The target is a bacterial 8-oxo-dGTP diphosphatase, an enzyme that hydrolyzes an oxidized nucleotide before it can enter DNA.

Target sequence: MRVVAAVIKKEDKILIARRKEGKHLEFKWEFPGGKVEEGEKEEITIERELLEEFNVKVKVHQFITESFYDYGHIKVKLMAYLVEHIDGVFNPTDHDKIEWIKIEDQKQYDFAPADIPINDYLLAHGI

The binder is a nanobody of 117 residues, numbered sequentially along its chain rather than by an antibody scheme.

Starting sequence: QVQLQESGGGLVEAGGSLRLSCLGSGLADVFLSVGWFRQAPGKEREFVASIDLGDGSTNYADSVKGRFTISRDNAKNTVYLQMSSLKPEDTAVYYCAGDRVRGPDVWGQGTQVTVSS

In silico complex, binder last:
């Protein structure tokens, strides 16, 4: 399964979102994103998912890194992109919290396992 | 695109039982978990139960613990909600929702459960 993650940058901070109670990996933090649909380009997936989840318009920049994760019944290739907020006010519909954090502060947050390699990459290389 | 379809709702007397089904083509291929939610008239939608499609672990709202059982059949692309000892306060539209790896939940259209006293 191909999945995209958005590393949304504002100044020296990135956006992270917390999964709601009752969801798989409840209360764990993740980068927003979604499944790449058949025939869909990855940047279009990011634009569509950010509009659906947060009611915002974004611009997709360069690829950052990828993470492979095995949920057991689903194997995921998670592809992270640098993303710019263009318009709208973040209104999370599937997350109970959002935060803007500095990369060095990521250890204070309990991330979903699939996102940890993205965090490690950002810590080592910056944004 | 995966769609979810609920079935098994209806009218039942208090103390009775119903089994709800949530069917989705390729359900275990796209969802990490499936949950049941309900909405009574004039109330907000509330969590009922969920099941992890990988390890089968379950979670229940306190109001239904011991009365409702969520189960799955990944081969049949179906999640079940066995409801027992039904009360008039269980009357609601019941929705199933699929929790994707990333992105918004996928919701079914709902099935009505009416519990008469």
């Amino acid at each position: 399964m191909r999945v995209v993650a958005a590393v949304i940058k504002k100044e020296d901070k990135i956006l992270i979102a917390r999964r709601k109670e009752g969801k798989h990996l409840e209360f764990k933090w993740e980068f927003p994103g979604g499944k790449v649909e058949e025939g869909e380009k990855e940047e279009i997936t990011i634009e569509r998912e950010l509009l659906e989840e947060f009611n915002v318009k974004v611009k997709v920049h360069q690829f950052i890194t990828e993470s492979f994760y095995d949920y057991g019944h689903i194997k995921v290739k998670l592809m992270a992109y640098l993303v710019e907020h263009i318009d709208g006010v973040f209104n999370p519909t599937d997350h109970d919290k959002i935060e803007w954090i500095k990369i060095e502060d990521q250890k204070q947050y309990d991330f979903a396992p699939a996102d940890i390699p993205i965090n490690d990459y950002l810590l080592a290389h910056g944004i | 695109q995966v769609q979810l379809q609920e079935s098994g709702g209806g009218l039942v007397e208090a103390g009775g039982s119903l089994r709800l089904s949530c069917l989705g083509s390729g359900l275990a291929d796209v969802f990490l978990s499936v949950g049941w939610f309900r909405q009574a008239p004039g109330k907000e939608r509330e969590f009922v139960a969920s099941i992890d499609l990988g390890d089968g672990s379950t979670n229940y709202a306190d109001s239904v613990k011991g009365r409702f059982t969520i189960s799955r059949d990944n081969a049949k692309n179906t999640v079940y909600l066995q409801m027992s000892s039904l009360k008039p306060e269980d009357t609601a539209v019941y929705y199933c929702a699929g929790d994707r790896v990333r992105g918004p939940d996928v919701w079914g259209q709902g099935t009505q459960v009416t519990v008469s006293s």

The site on the target includes a loop from Glu21 to His24, a stretch from Glu30 to Lys35, and a largely nonpolar patch of Met1, Val3, Tyr71 and Val76. It also holds the acidic Glu49, Glu52, Glu53, Asp94 and Asp115. All structures and effects here come from computation, not experiment. Each variant is compared with its parent, the best design up to that point.

Q: Is binding predicted to rise after F31V?

A: No, it stays about flat, and the parent is kept. Binder Phe31, in CDR1, hydrogen-bonds to target His73 through its backbone. Valine does the same, so the aromatic ring seems to add little.

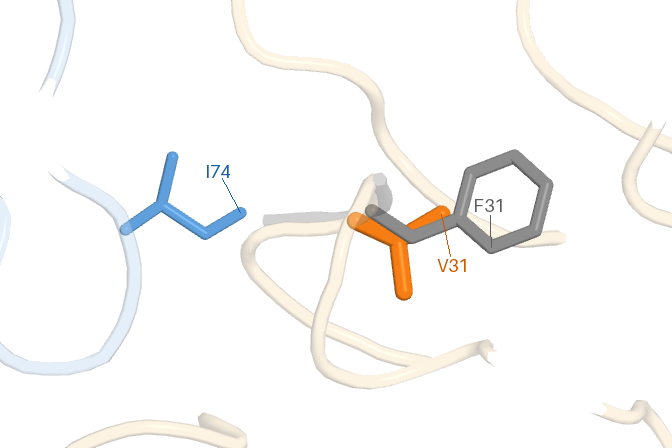
F31V near target Ile74, with the old side chain gray, the new one orange and the target blue. Only one of the repeated predictions is pictured each time, with dashes for its possible hydrogen bonds; a bond that most other predictions lack is treated as absent in the text.

Q: Does D99F + G103L make the nanobody bind better?

A: No, predicted binding is far worse. In the parent's CDR3, Asp99 forms salt bridges with target Arg19 and Lys23, while the Gly103 backbone hydrogen-bonds to target Gly33 and Glu53. The variant cannot be placed reliably, so its contacts are unknown. Lost charge pairing and added bulk are both plausible causes.

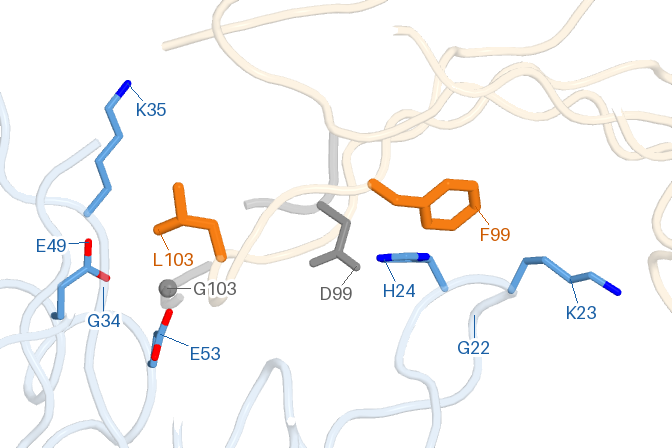
D99F + G103L with target Lys23, His24, Gly34 and Glu53.

Q: What is the expected outcome of R100W + V101L?

A: Probably diminished binding. Binder Arg100 pairs with target Glu49, and binder Val101 rests against the nonpolar patch. Tryptophan cannot form that salt bridge and leucine may fit the patch less well, but the modelled complex is too uncertain to tell which matters.

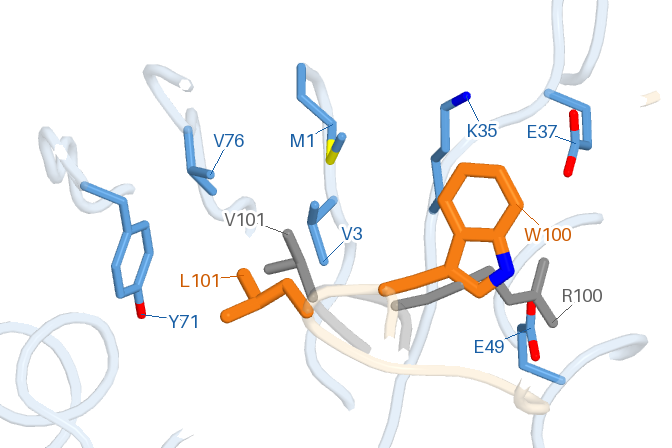
R100W + V101L with target Met1, Val3, Glu49, Tyr71 and Val76.

Q: Is P104R a good or a bad idea for binding?

A: A good one: predicted affinity rises sharply, and this variant becomes the parent. Binder Pro104, in CDR3, lies against target Glu53. Arginine reaches target Glu52 and Asp94 and forms a salt bridge with the latter. A long, positive side chain appears well suited to this acidic corner.

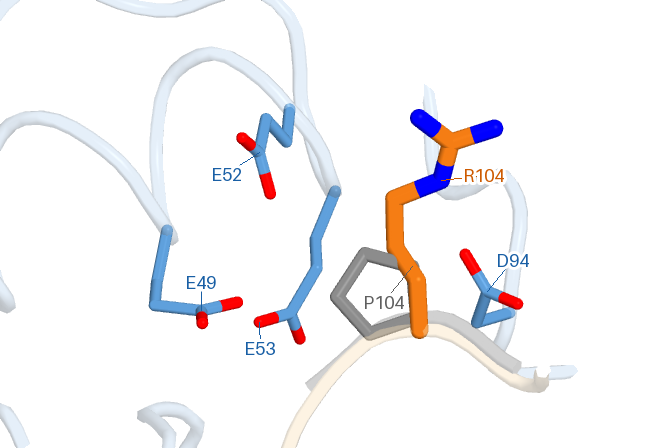
P104R with target Glu49, Glu52, Glu53 and Asp94.

Q: Suppose we introduce G103A + R104V. What happens to binding?

A: It is predicted to decrease steeply. Binder Ala103 lacks the glycine's backbone hydrogen bond to target Gly33 and only grazes its neighbors. Binder Val104 still meets target Glu52 but gives up the salt bridge to Asp94. Either loss could account for the drop.

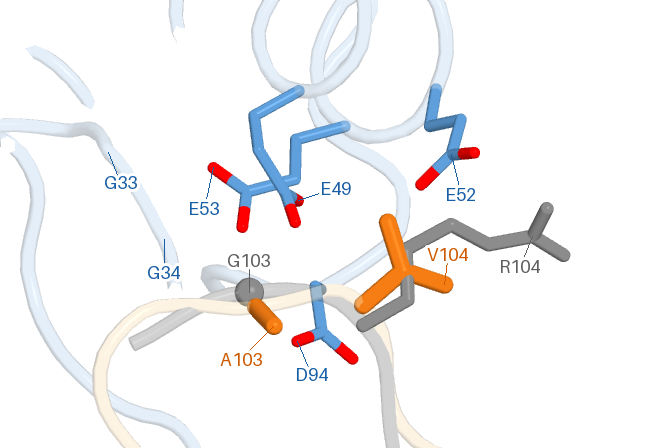
G103A + R104V with target Gly33, Glu52, Glu53 and Asp94.

Q: Relative to the parent, is R104Y a tighter or a looser binder?

A: Looser, by prediction. The tyrosine abandons target Glu52 and Asp94 and lies against target Gly22 and Lys23, hydrogen-bonding to the Gly22 backbone. The pose shifts, and binder Asp99 loses its salt bridge to Lys23. The new contacts apparently do not make up for the old ones.

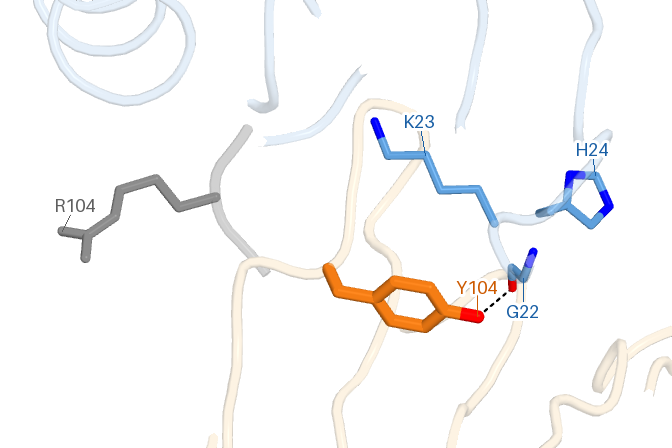
R104Y with target Gly22, Lys23 and His24, the old binder laid onto the new pose.

Q: Does binding rise after D29S?

A: No, computed binding stays about level, and the parent stands. Aspartate or serine, this CDR1 residue only brushes target Met1 and Ile74, so it probably has little to gain or lose.

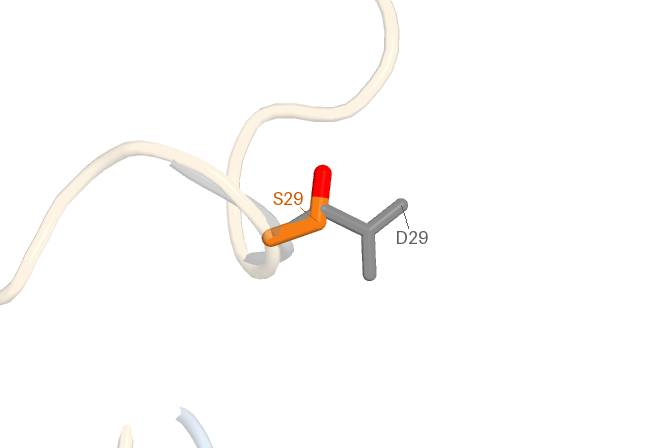
D29S, with no target residue close enough to be drawn.

Q: Does R102Y improve binding?

A: No, the variant is predicted to bind far worse. Binder Arg102, in CDR3, forms salt bridges with target Glu30 and Asp115 and hydrogen-bonds to the backbone of target Phe31. Tyrosine occupies much the same space and hydrogen-bonds to Asp115, but loses both salt bridges and the backbone bond. This pocket seems to need arginine's charged tip, even with the target's positive Arg19 nearby.

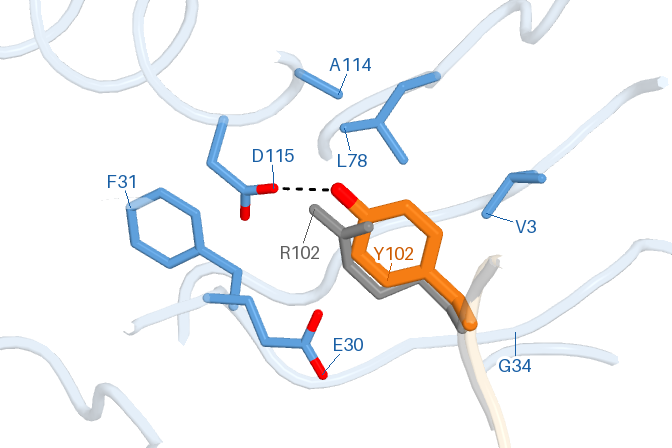
R102Y with target Val3, Glu30, Phe31, Leu78 and Asp115.

Q: What should we expect from G103L alone?

A: Probably much weaker binding. The leucine leans on target Gly34 and Lys35, but the backbone hydrogen bond to target Gly33 disappears, as does binder Arg102's contact with that residue. Since alanine also loses this bond, glycine probably allows a close approach or a backbone shape that side chains prevent.

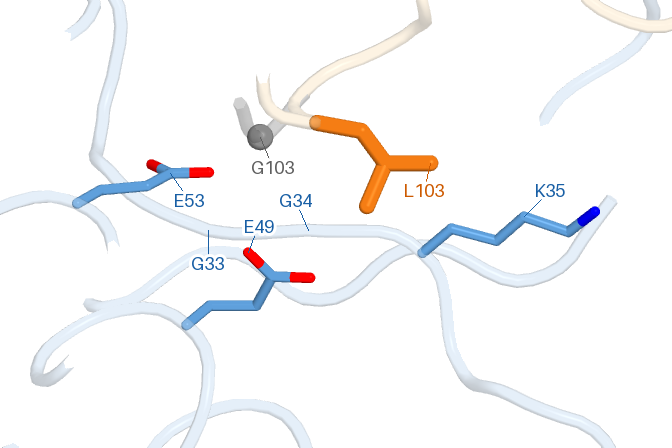
G103L with target Gly33, Gly34, Lys35 and Glu53.

Q: Is D99I a good or a bad idea?

A: A bad one, as predicted binding drops. Binder Asp99 pairs with target Arg19 and Lys23 and accepts a hydrogen bond from the His24 backbone. Isoleucine can do none of this and scarcely reaches Arg19 and His24. A nonpolar side chain looks out of place in this positive spot.

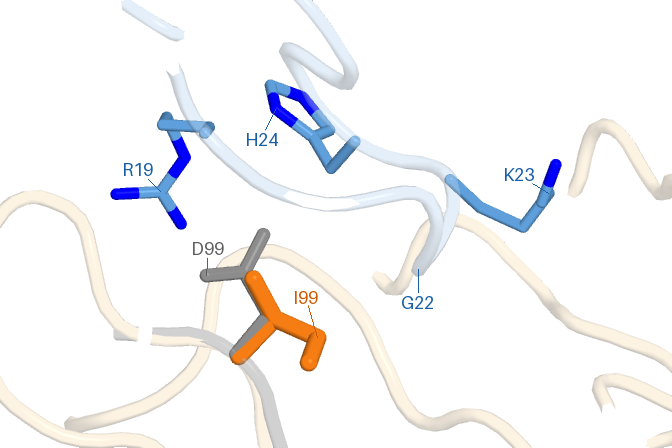
D99I with target Arg19, Gly22, Lys23 and His24.

Q: If we introduce R100K + D105S, what happens to binding?

A: Modelled binding increases, and both mutations carry forward. Binder Arg100 no longer pairs with target Glu49 in this parent, and lysine is similarly peripheral. Serine at binder position 105 gives up a salt bridge to target Lys23 but keeps the backbone hydrogen bond to target Asp94, without putting a negative charge beside it. That relief may outweigh the loss, though neither mutation is tested alone. Elsewhere, the binder's framework Phe37 gains contact with target Gly22, and binder Asp99 loses its salt bridge to Lys23.

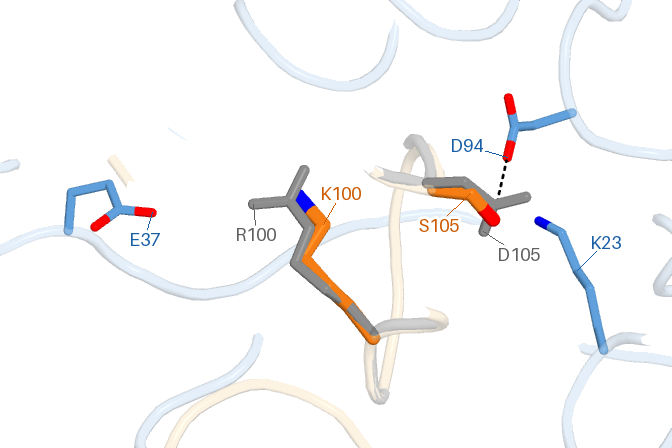
R100K + D105S with target Lys23, Glu37 and Asp94.

Q: Is S33A + G54D + S105V tighter or looser than the parent?

A: The prediction is looser. Binder Ala33 and Val105 gain contact with target His24 and Lys23, respectively. In CDR2, Asp54 lies against target Gly72 and His73 but lacks the glycine's backbone hydrogen bond to His73. Binder Phe47 also loses touch with target Glu21, and binder Val101 with target Val3. These losses may dominate, but no single mutation can be blamed.

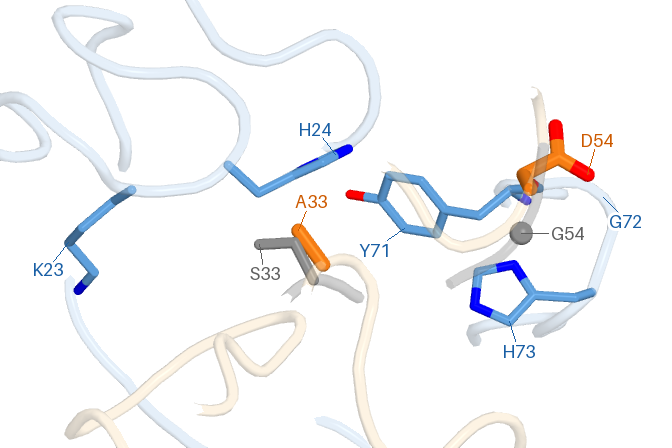
S33A + G54D with target Lys23, His24, Gly72 and His73.

Q: Does binding rise after V30I + S50N + S105M?

A: Yes, it is predicted to rise, giving a new parent. Binder Ile30 stays at the fringe, as valine does. Binder Asn50, in CDR2, adds a hydrogen bond to the backbone of target Gly22, which serine hardly reaches. Binder Met105 lies along target Lys23 and keeps the backbone bond to target Asp94, while binder Asp99 regains its salt bridge to Lys23. A firmer hold on this loop is a likely explanation, with the credit undivided among the mutations.

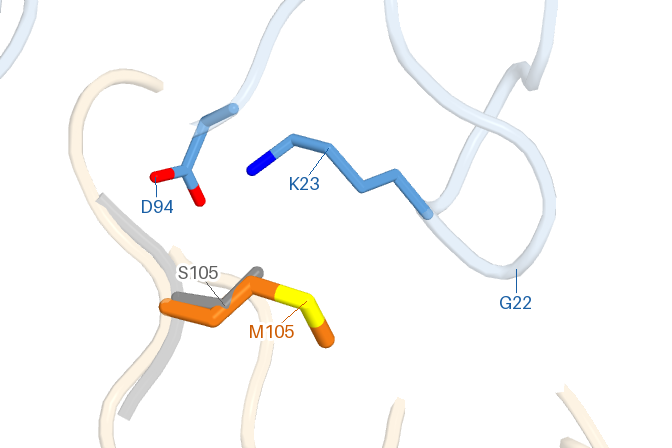
S105M with target Gly22, Lys23 and Asp94.

Q: Does S33A + R104I make for better binding?

A: No, computed binding is worse. Binder residue 33 still touches target His24, and residue 104 still touches target Glu52, Glu53 and Asp94, so the contacts do not explain the result. Arg104 has no salt bridge in this parent, but its charge may still help among these acids.

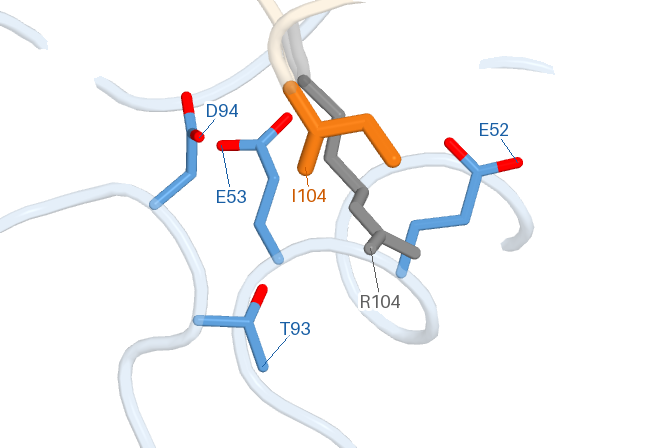
R104I with target Glu52, Glu53, Thr93 and Asp94.

Q: What is the expected outcome of S33D + V101P + R102V?

A: Probably greatly diminished binding. Binder Asp33 stays against target His24, although binder Asp52 loses its hydrogen bond there. Binder Pro101 no longer touches target Val3. Binder Val102 forfeits the salt bridges to target Glu30 and Asp115 and the bond to the target Phe31 backbone. Given R102Y, losing the arginine could be enough, though the other mutations may contribute.

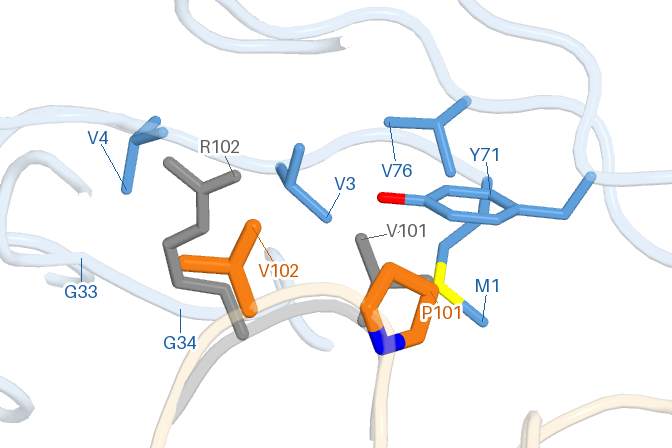
V101P + R102V with target Met1, Val3, Gly33, Gly34, Tyr71 and Val76.

Q: Is S33K + R102Q + G103Q a good or a bad idea?

A: A bad one: predicted binding falls sharply, and no trustworthy arrangement of the complex emerges. In the parent, Ser33 touches target His24, Arg102 pairs with target Glu30 and Asp115, and the Gly103 backbone bonds to target Lys23 and Gly33. Glutamine offers neither arginine's charge nor glycine's compactness, which fits the earlier single mutations. The lysine's effect cannot be separated.

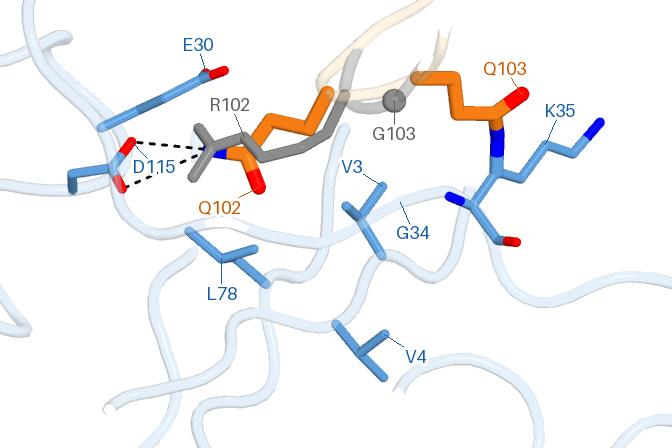
R102Q + G103Q with target Glu30, Gly34, Lys35 and Asp115.

Q: Suppose we introduce M105V. What happens to binding?

A: It decreases in the model, so methionine stays. Valine keeps both the contact with target Lys23 and the backbone bond to target Asp94. However, binder Gly103 loses its hydrogen bond to Lys23, and binder Leu32 loses contact with target Ile74. The longer, more flexible methionine may seat the loop better.

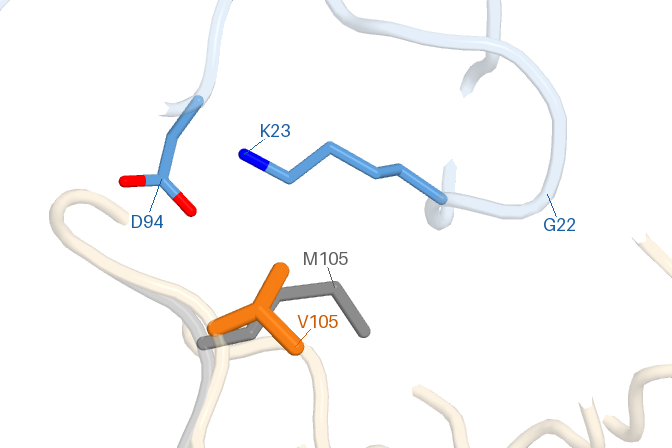
M105V with target Gly22, Lys23 and Asp94.

The best design overall carries V30I + S50N + R100K + P104R + D105M. It is predicted to bind far better than the starting nanobody, and its interface is modelled with confidence.

Final sequence: QVQLQESGGGLVEAGGSLRLSCLGSGLADIFLSVGWFRQAPGKEREFVANIDLGDGSTNYADSVKGRFTISRDNAKNTVYLQMSSLKPEDTAVYYCAGDKVRGRMVWGQGTQVTVSS

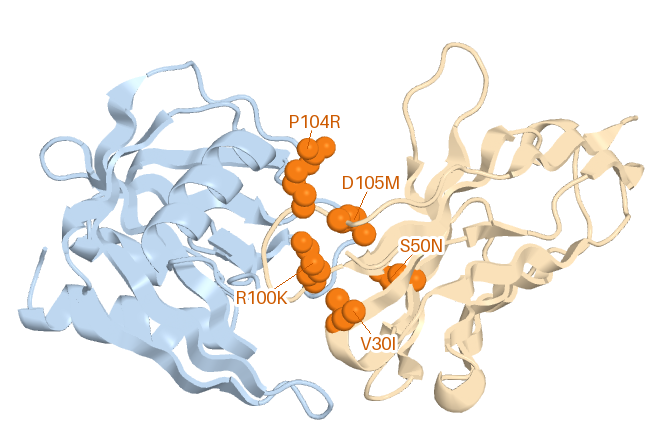
The whole final complex, with the target pale blue, the binder pale orange and the side chains that differ from the start as orange spheres.

So what does this target want from a binder? The predictions favor a CDR3 that matches the site's charges. Aspartate at 99 meets target Arg19 and Lys23, arginine at 102 pairs with target Glu30 and Asp115, and arginine at 104 sits among target Glu52, Glu53 and Asp94. Glycine at 103 lets the backbone bond to target Gly33. At 105, methionine is favored over valine, and an uncharged residue may be preferable beside target Asp94. Valine at 101 covers the nonpolar patch, though its replacements are tested only alongside other mutations.

Outside CDR3, the favored design holds the target's Glu21 to His24 loop with polar Asn50 and Asp52 and aromatic Phe37 and Phe47, while binder Leu32 and Leu53 lie against the target's Tyr71 to Ile74 stretch. Binder positions 29 and 31 tolerate the substitutions tried. The predictions argue against nonpolar residues at 99, uncharged replacements for Arg102 or Arg104, and anything larger than glycine at 103.